The target is a lipoprotein from Acetobacteraceae.

Target sequence: MEMAMRKSVLTALPVLAAGLAGACAPQPYPGDAATQMARRCATAVHEQGLRHGGINRFSSREVMEGEIAAWGGFSSGIVPVLSTRTLPVAEASALDGPVIGSAWQGCMRQGLSALPR

Starting binder sequence: VNPNIRFEIDFLTDMLAELIERSSNGDDAADGAGGDDARRATARAIRSIQEQLRDLLAELASS

The two are predicted to dock like this:
Amino acid sequence: MEMAMRKSVLTALPVLAAGLAGACAPQPYPGDAATQMARRCATAVHEQGLRHGGINRFSSREVMEGEIAAWGGFSSGIVPVLSTRTLPVAEASALDGPVIGSAWQGCMRQGLSALPR
Amino acid sequence: VNPNIRFEIDFLTDMLAELIERSSNGDDAADGAGGDDARRATARAIRSIQEQLRDLLAELASS
Repeated sequence: MEMAMRKSVLTALPVLAAGLAGACAPQPYPGDAATQMARRCATAVHEQGLRHGGINRFSSREVMEGEIAAWGGFSSGIVPVLSTRTLPVAEASALDGPVIGSAWQGCMRQGLSALPR
Repeated sequence: VNPNIRFEIDFLTDMLAELIERSSNGDDAADGAGGDDARRATARAIRSIQEQLRDLLAELASS
């Protein structure tokens, strides 16, 4: 995880040079954005898989909320509740490595990491 | 029996509707080889989803 020691730009009030203390605060997990990213990734992987041939299909996966948050580098500082989220997955044999769905999961890690904080 | 079969049917139905809407709006209507490639890619995706949706619905009906 990259250290978030960056200075903040604030326009409302003079910002004290206490940005180091604020930089330690983790970002909250955006649940609905994860579902939308899963749909985007499933679509993108499926379309690319069809271009390459092989076996292409959609599936679903129940994933712990804390694990999804970790994919994007979001906070899991709250003790993970045993809650799961069902996500659409694209399986594309030509794009996946030895793990089925790895292309989709890679898309998820990249996409969630790029979300605004 | 697939415990997420209804979820998969619902999400495939939504994806199919989105692709059909994209095709109908002419988003793939560019002239030339680029537009032809996009239309063929959309058609492949529609057929792929229809085939899988048919299989899931048959599985649900037999359960």

None of the binders described here has been made or tested; their structures and binding effects are all computed predictions.

The Phe7Trp/Glu8Arg/Phe11Val variant is predicted to interact far more weakly than the template, the best binder so far and here the starting sequence. No reliable complex emerges. In the template's first helix, Phe7 rests against target Ser60, Thr86, Leu87 and Pro88, Glu8 hydrogen-bonds to target Ser60, and Phe11 covers target Phe58 and Pro88. Added bulk, a reversed charge and a shortened side chain could each disturb this strand-facing patch.

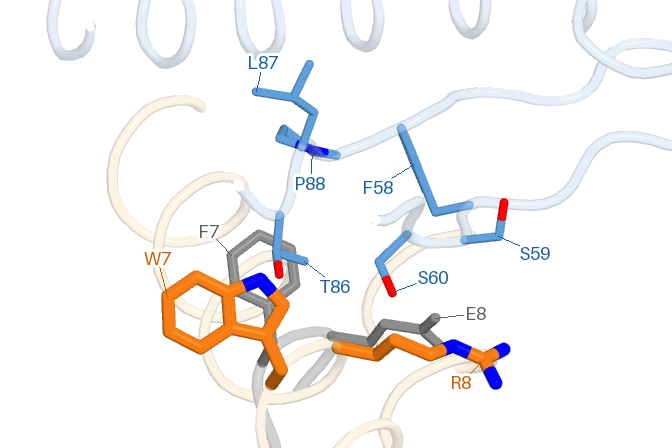
Phe7Trp and Glu8Arg near target Ser60, Thr86 and Pro88, with old side chains in gray, new ones in orange and target residues in blue. In every panel, a dashed line is a polar contact in that particular model; some don't hold up in repeat predictions, and the text doesn't count them.

With Phe7His/Phe11Val/Gln52Met, the binder is expected to bind much less readily, and again its placement is uncertain. Both phenylalanines give way to smaller residues, while methionine cannot reproduce the hydrogen bond from Gln52, in the second helix, to the backbone of target Phe58. Their separate costs are unknown.

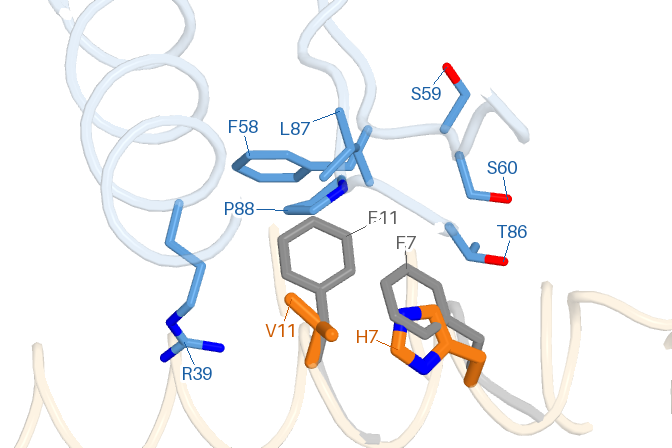
Phe7His and Phe11Val, laid onto the template's pose, near target Phe58, Ser60 and Pro88.

If Phe11Gln is introduced, predicted binding improves. Glutamine gives up the ring's contact with target Phe58 but still meets Pro88, and now both lies against and hydrogen-bonds to Arg39. Binder Met15 also gains contact with target Arg39 and Ala42, and binder Leu19 with target Thr43. An amide plausibly suits this boundary between nonpolar surface and a charged side chain. The design becomes the template.

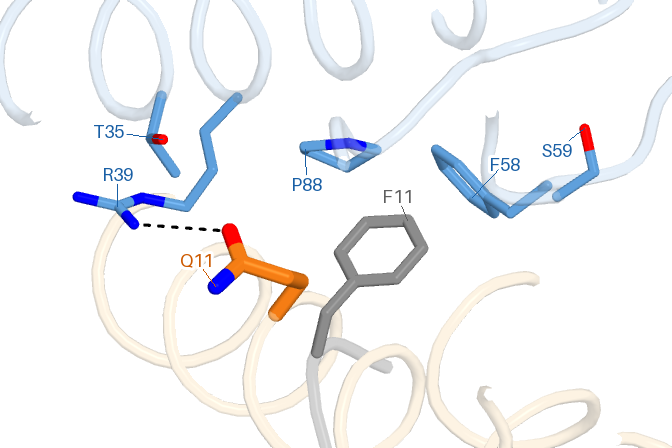
Phe11Gln among target Arg39, Phe58 and Pro88.

The modelled interaction of Gln11Val/Leu12Val/Ile49Ala loses strength against the new template. Val11 forfeits the bond to target Arg39, and Val12 only grazes target Phe58, although Ala49 still contacts that ring. Binder Phe7 also loses target Leu87 and Pro88. Despite new contacts further along the helix, the shorter side chains appear to fill the interface less well.

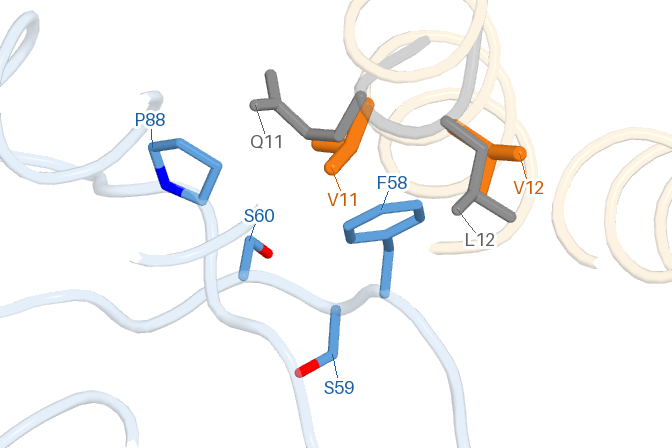
Gln11Val and Leu12Val near target Phe58 and Pro88, with the template laid onto the new pose.

Carrying Ser48Asn alone, the binder is predicted to engage the target far less readily. Ser48, in the second helix, sits against target His46 and hydrogen-bonds to it, whereas asparagine contacts Leu50 instead. Losing the histidine bond is a likely cause in this background.

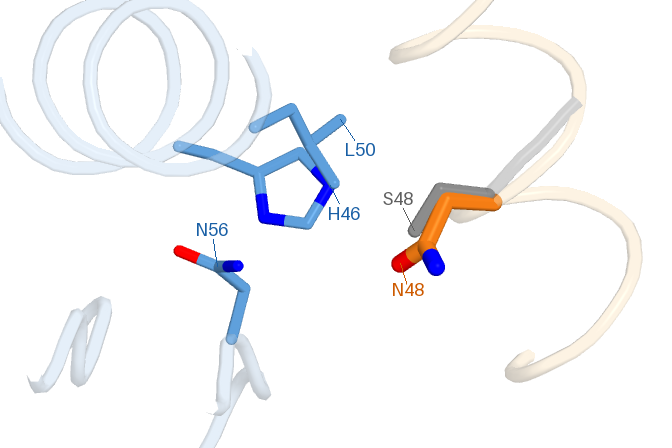
Ser48Asn near target His46, Leu50 and Asn56.

If Asn4Asp/Leu12Tyr/Arg22Pro is introduced, binding is expected to weaken sharply, and no dependable pose is found. The original residues supply a hydrogen bond to target Ser60, packing against Phe58 and a salt bridge to Glu47, respectively. Proline cannot form that bridge and tends to break helices, though the other mutations may also contribute.

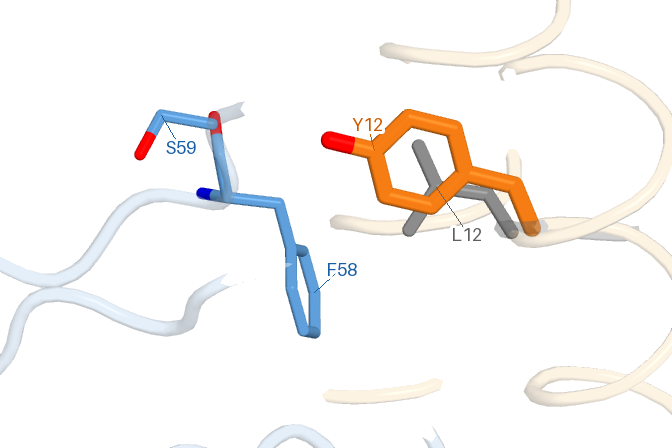
Leu12Tyr beside target Phe58 and Ser59.

The interaction made by Ala41Met/Ser48Asn/Gln52Asn gains predicted strength over the template. Where Ala41 hardly reaches the target, methionine extends across Leu50 and Arg51, whose nonpolar portions suit a long, flexible side chain. Asn52 loses the backbone bond to target Phe58 and only brushes that residue. Asn48, costly on its own, here preserves the bond to target His46, so its effect seems to depend on its neighbours. Credit cannot be assigned to any one mutation, and all three pass into the template.

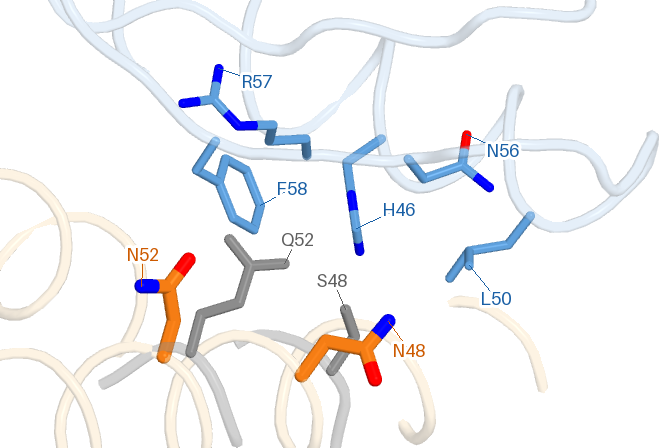
Ser48Asn and Gln52Asn near target His46, Leu50 and Phe58.

With Glu18Asp, the binder is modelled to bind about as before. The shorter acid in the first helix loses the salt bridge to target Arg39 and finds no lasting partner. That bridge thus seems dispensable, perhaps because the template also engages the arginine through Gln11 and Asp14. Glu18 is retained.

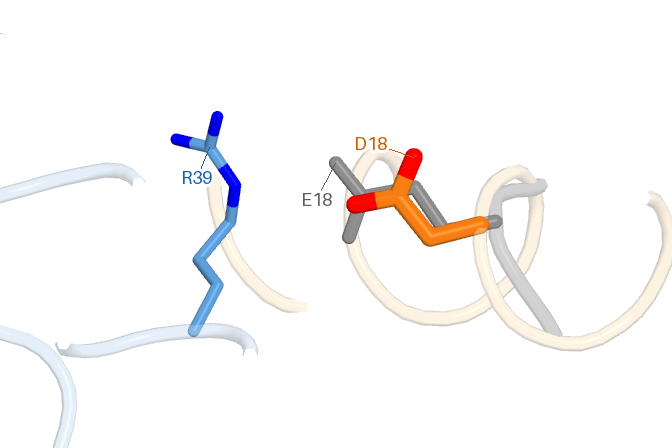
Glu18Asp beside target Arg39.

If Asn4Lys is introduced into the loop preceding the first helix, predicted binding weakens. Lysine retains the hydrogen bond to target Ser60 and adds one to its backbone, so the contacts do not explain the decline.

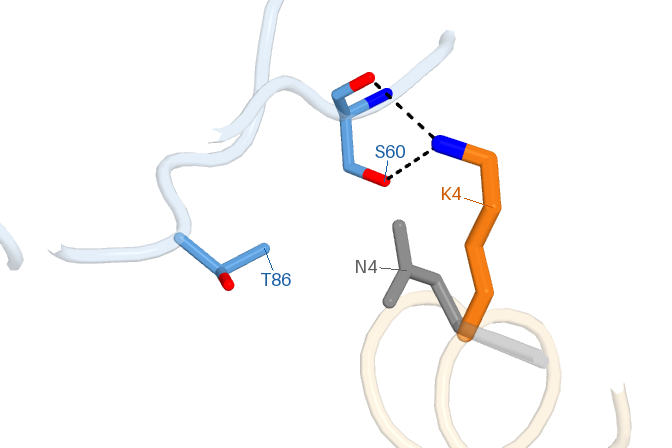
Asn4Lys near target Ser60 and Thr86.

The computed interaction of Glu18Asp/Arg22Leu/Arg44Tyr falls far below the template's, with no credible bound arrangement. Since Glu18Asp alone is tolerated, suspicion falls on the arginine replacements. Leucine cannot pair with target Glu47 as Arg22 does, and a rigid tyrosine may fit poorly where Arg44 lies against target Leu50.

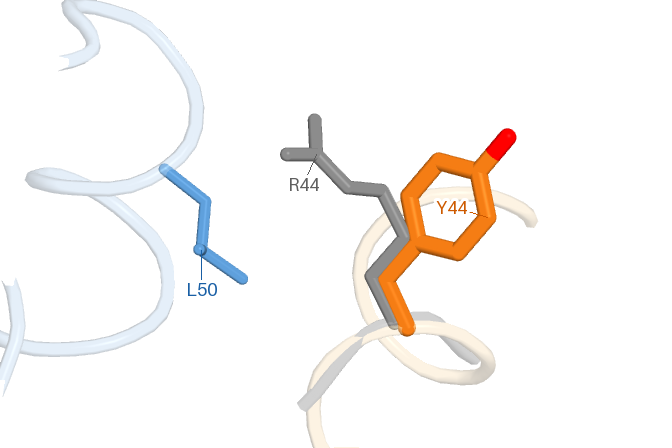
Arg44Tyr, laid onto the template's pose, beside target Leu50.

Bearing Pro3Arg/Gln11Val/Glu18Asp, the binder is predicted to associate much less readily. Pro3 has no persistent target contact, but arginine brings a positive charge close to target Arg57. Val11 keeps only target Pro88, and binder positions 11, 15 and 18 all lose contact with target Arg39, as does the packing from Asp14. Repulsion and the poorly covered arginine probably both matter.

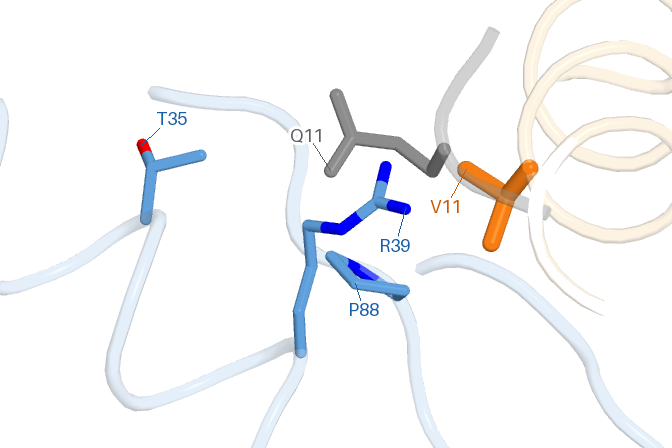
Gln11Val near target Thr35, Arg39 and Pro88.

If Met41His is introduced, modelled binding weakens greatly. Histidine still contacts target Leu50 and Arg51 and adds Glu47, but the neighbouring binder Thr42 loses its hydrogen bond to that glutamate. A rigid, polar ring appears to be a poor substitute for methionine here, even though it touches more of the target.

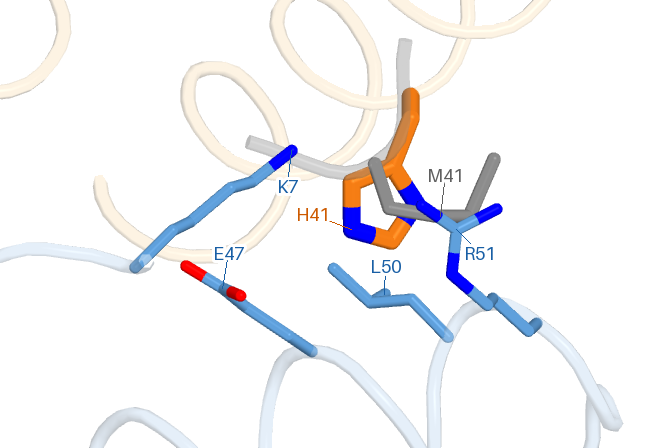
Met41His among target Glu47, Leu50 and Arg51.

The Phe7Asn/Gln11Val/Arg40Glu variant is expected to lose much of the template's binding strength. Asn7 retains only target Thr86 from the patch that phenylalanine covers, and Val11 meets Thr86 and Pro88 but not Arg39. Binder Asn4 and Leu12 also lose their partners. Position 40 has no stable contact with either side chain, which points toward the first-helix mutations.

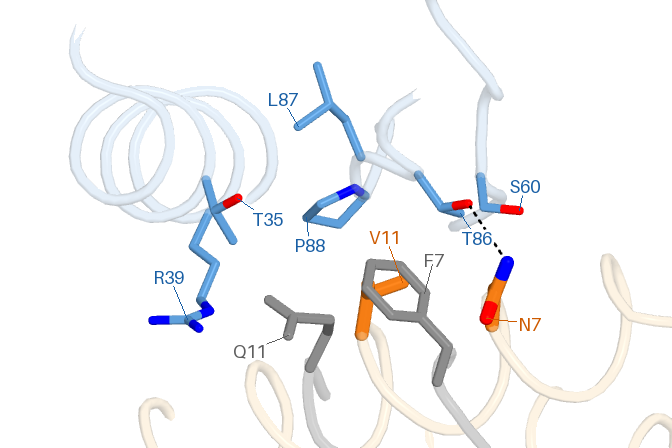
Gln11Val and Phe7Asn near target Arg39, Thr86 and Pro88.

With Met41Gln/Ala45Asp/Asn48Glu, the binder is predicted to bind far less readily and cannot be placed with confidence. All three positions face the target helix bearing His46, Glu47 and Leu50. Glutamine is more polar than the methionine it replaces, and the new acids, especially at the closely facing position 45, may be repelled by target Glu47.

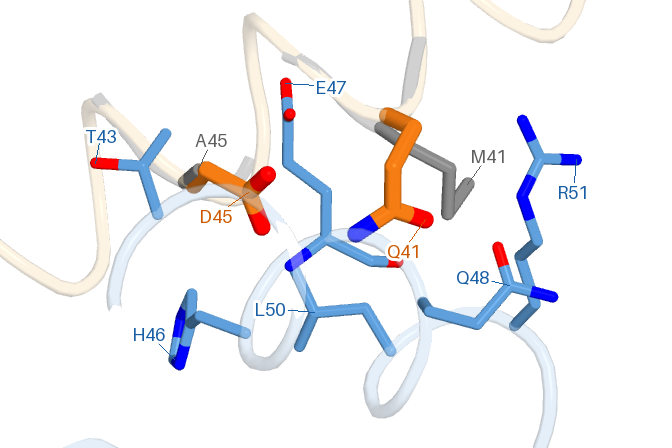
Met41Gln and Ala45Asp, laid onto the template's pose, near target His46, Glu47, Leu50 and Arg51.

If Glu8Met/Glu18Lys/Asn52Asp is introduced, computed binding drops steeply and the pose is unresolved. Methionine cannot reproduce the hydrogen bonds from Glu8 to target Ser60, while lysine would put a positive charge by target Arg39. Asn52 makes little contact to begin with, so the effect of its replacement is harder to infer.

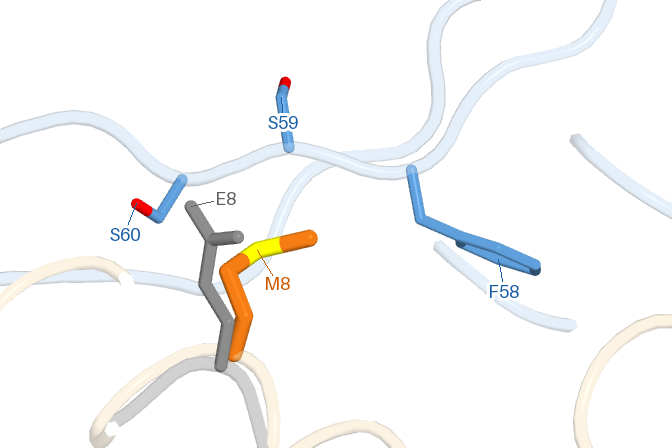
Glu8Met, laid onto the template's pose, near target Phe58, Ser59 and Ser60.

The interaction of Glu8Gln/Leu12Phe/Asp37Gln is modelled as far weaker than the template's. Gln8 still hydrogen-bonds to target Ser60 but no longer to its backbone, and Gln37, in the second helix, loses the salt bridge to target Arg51. Phe12 reaches target Pro88 as well as Phe58, yet binder Asn4 and Phe7 lose Ser60, suggesting that the larger ring may displace its neighbours.

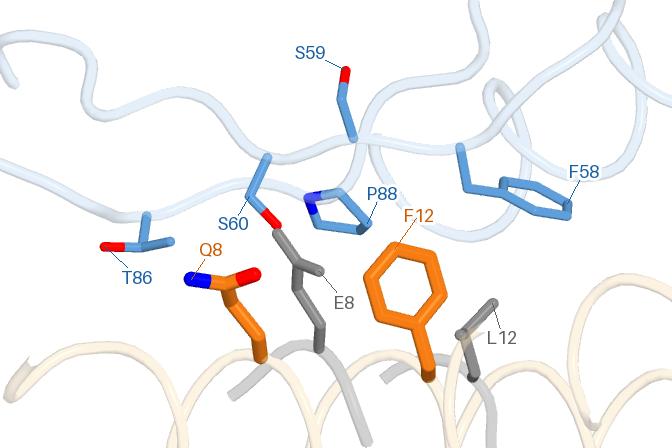
Glu8Gln and Leu12Phe near target Phe58, Ser60 and Pro88.

Given Gln11Phe/Leu12Trp/Thr42Arg, the binder is expected to bind much less readily. Phe11 contacts target Arg39, Phe58 and Pro88, and Trp12 stays on Phe58. However, the hydrogen bond from position 11 to target Arg39 disappears, as does the salt bridge from binder Asp14, and Arg42 fails to replace the threonine's bond to target Glu47. Extra aromatic surface apparently does not compensate for these polar interactions.

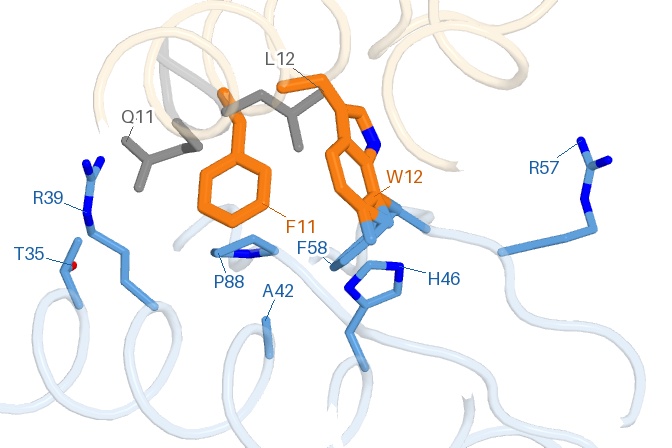
Gln11Phe and Leu12Trp near target Arg39, Phe58 and Pro88.

If Glu8His/Thr42Asp/Asn48Val is introduced, predicted binding weakens markedly, without a trustworthy model of the complex. Each mutation replaces a hydrogen-bonding residue, partnered with target Ser60, Glu47 and His46, respectively. Aspartate would face a like charge and valine has no polar group, but the individual effects cannot be separated.

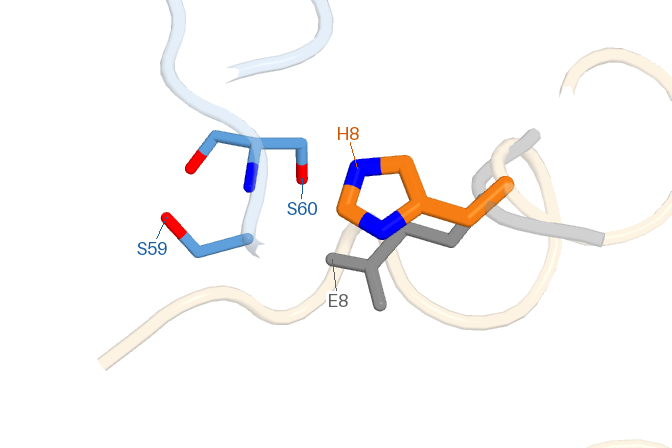
Glu8His, laid onto the template's pose, beside target Ser59 and Ser60.

The best design overall is Phe11Gln/Ala41Met/Ser48Asn/Gln52Asn, which has a confidently modelled interface and is predicted to bind far better than the starting binder.

Final binder sequence: VNPNIRFEIDQLTDMLAELIERSSNGDDAADGAGGDDARRMTARAIRNIQENLRDLLAELASS

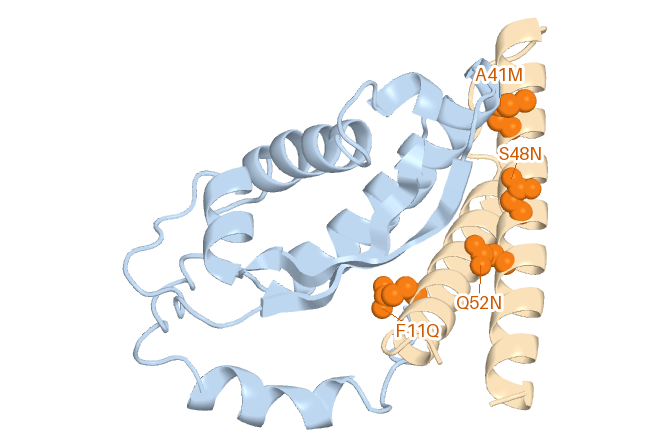
The final complex, with the target in pale blue, the binder in pale orange and side chains that differ from the start as orange spheres.

Along the target's strands, the predictions favor a binder with Phe7 spread over Ser60 and Thr86 to Pro88, Asn4 and Glu8 hydrogen-bonding to Ser60, and aliphatic Leu12, Met15 and Ile49 around Phe58. Most of these preferences rest on the modelled contacts and on combined mutations. Better isolated is the preference for glutamine over phenylalanine at binder position 11, where the amide engages target Arg39. Binder Asp14 also pairs with that arginine, while position 18 tolerates either acid.

Along the target's helical face, they favor flexible, nonpolar Met41 against Leu50 and Arg51, and a small polar residue at binder position 48 that can bond to His46, with asparagine favored only alongside Met41 and Asn52. Complementary partners surround these positions: binder Arg22 and Thr42 for target Glu47, and binder Asp37 for target Arg51. The predictions argue against histidine at binder position 41 and lysine at position 4 and, less directly, against shrinking Phe7, placing valine at position 11, putting aromatic rings at position 12, or setting like charges beside target Arg39, Glu47 or Arg57.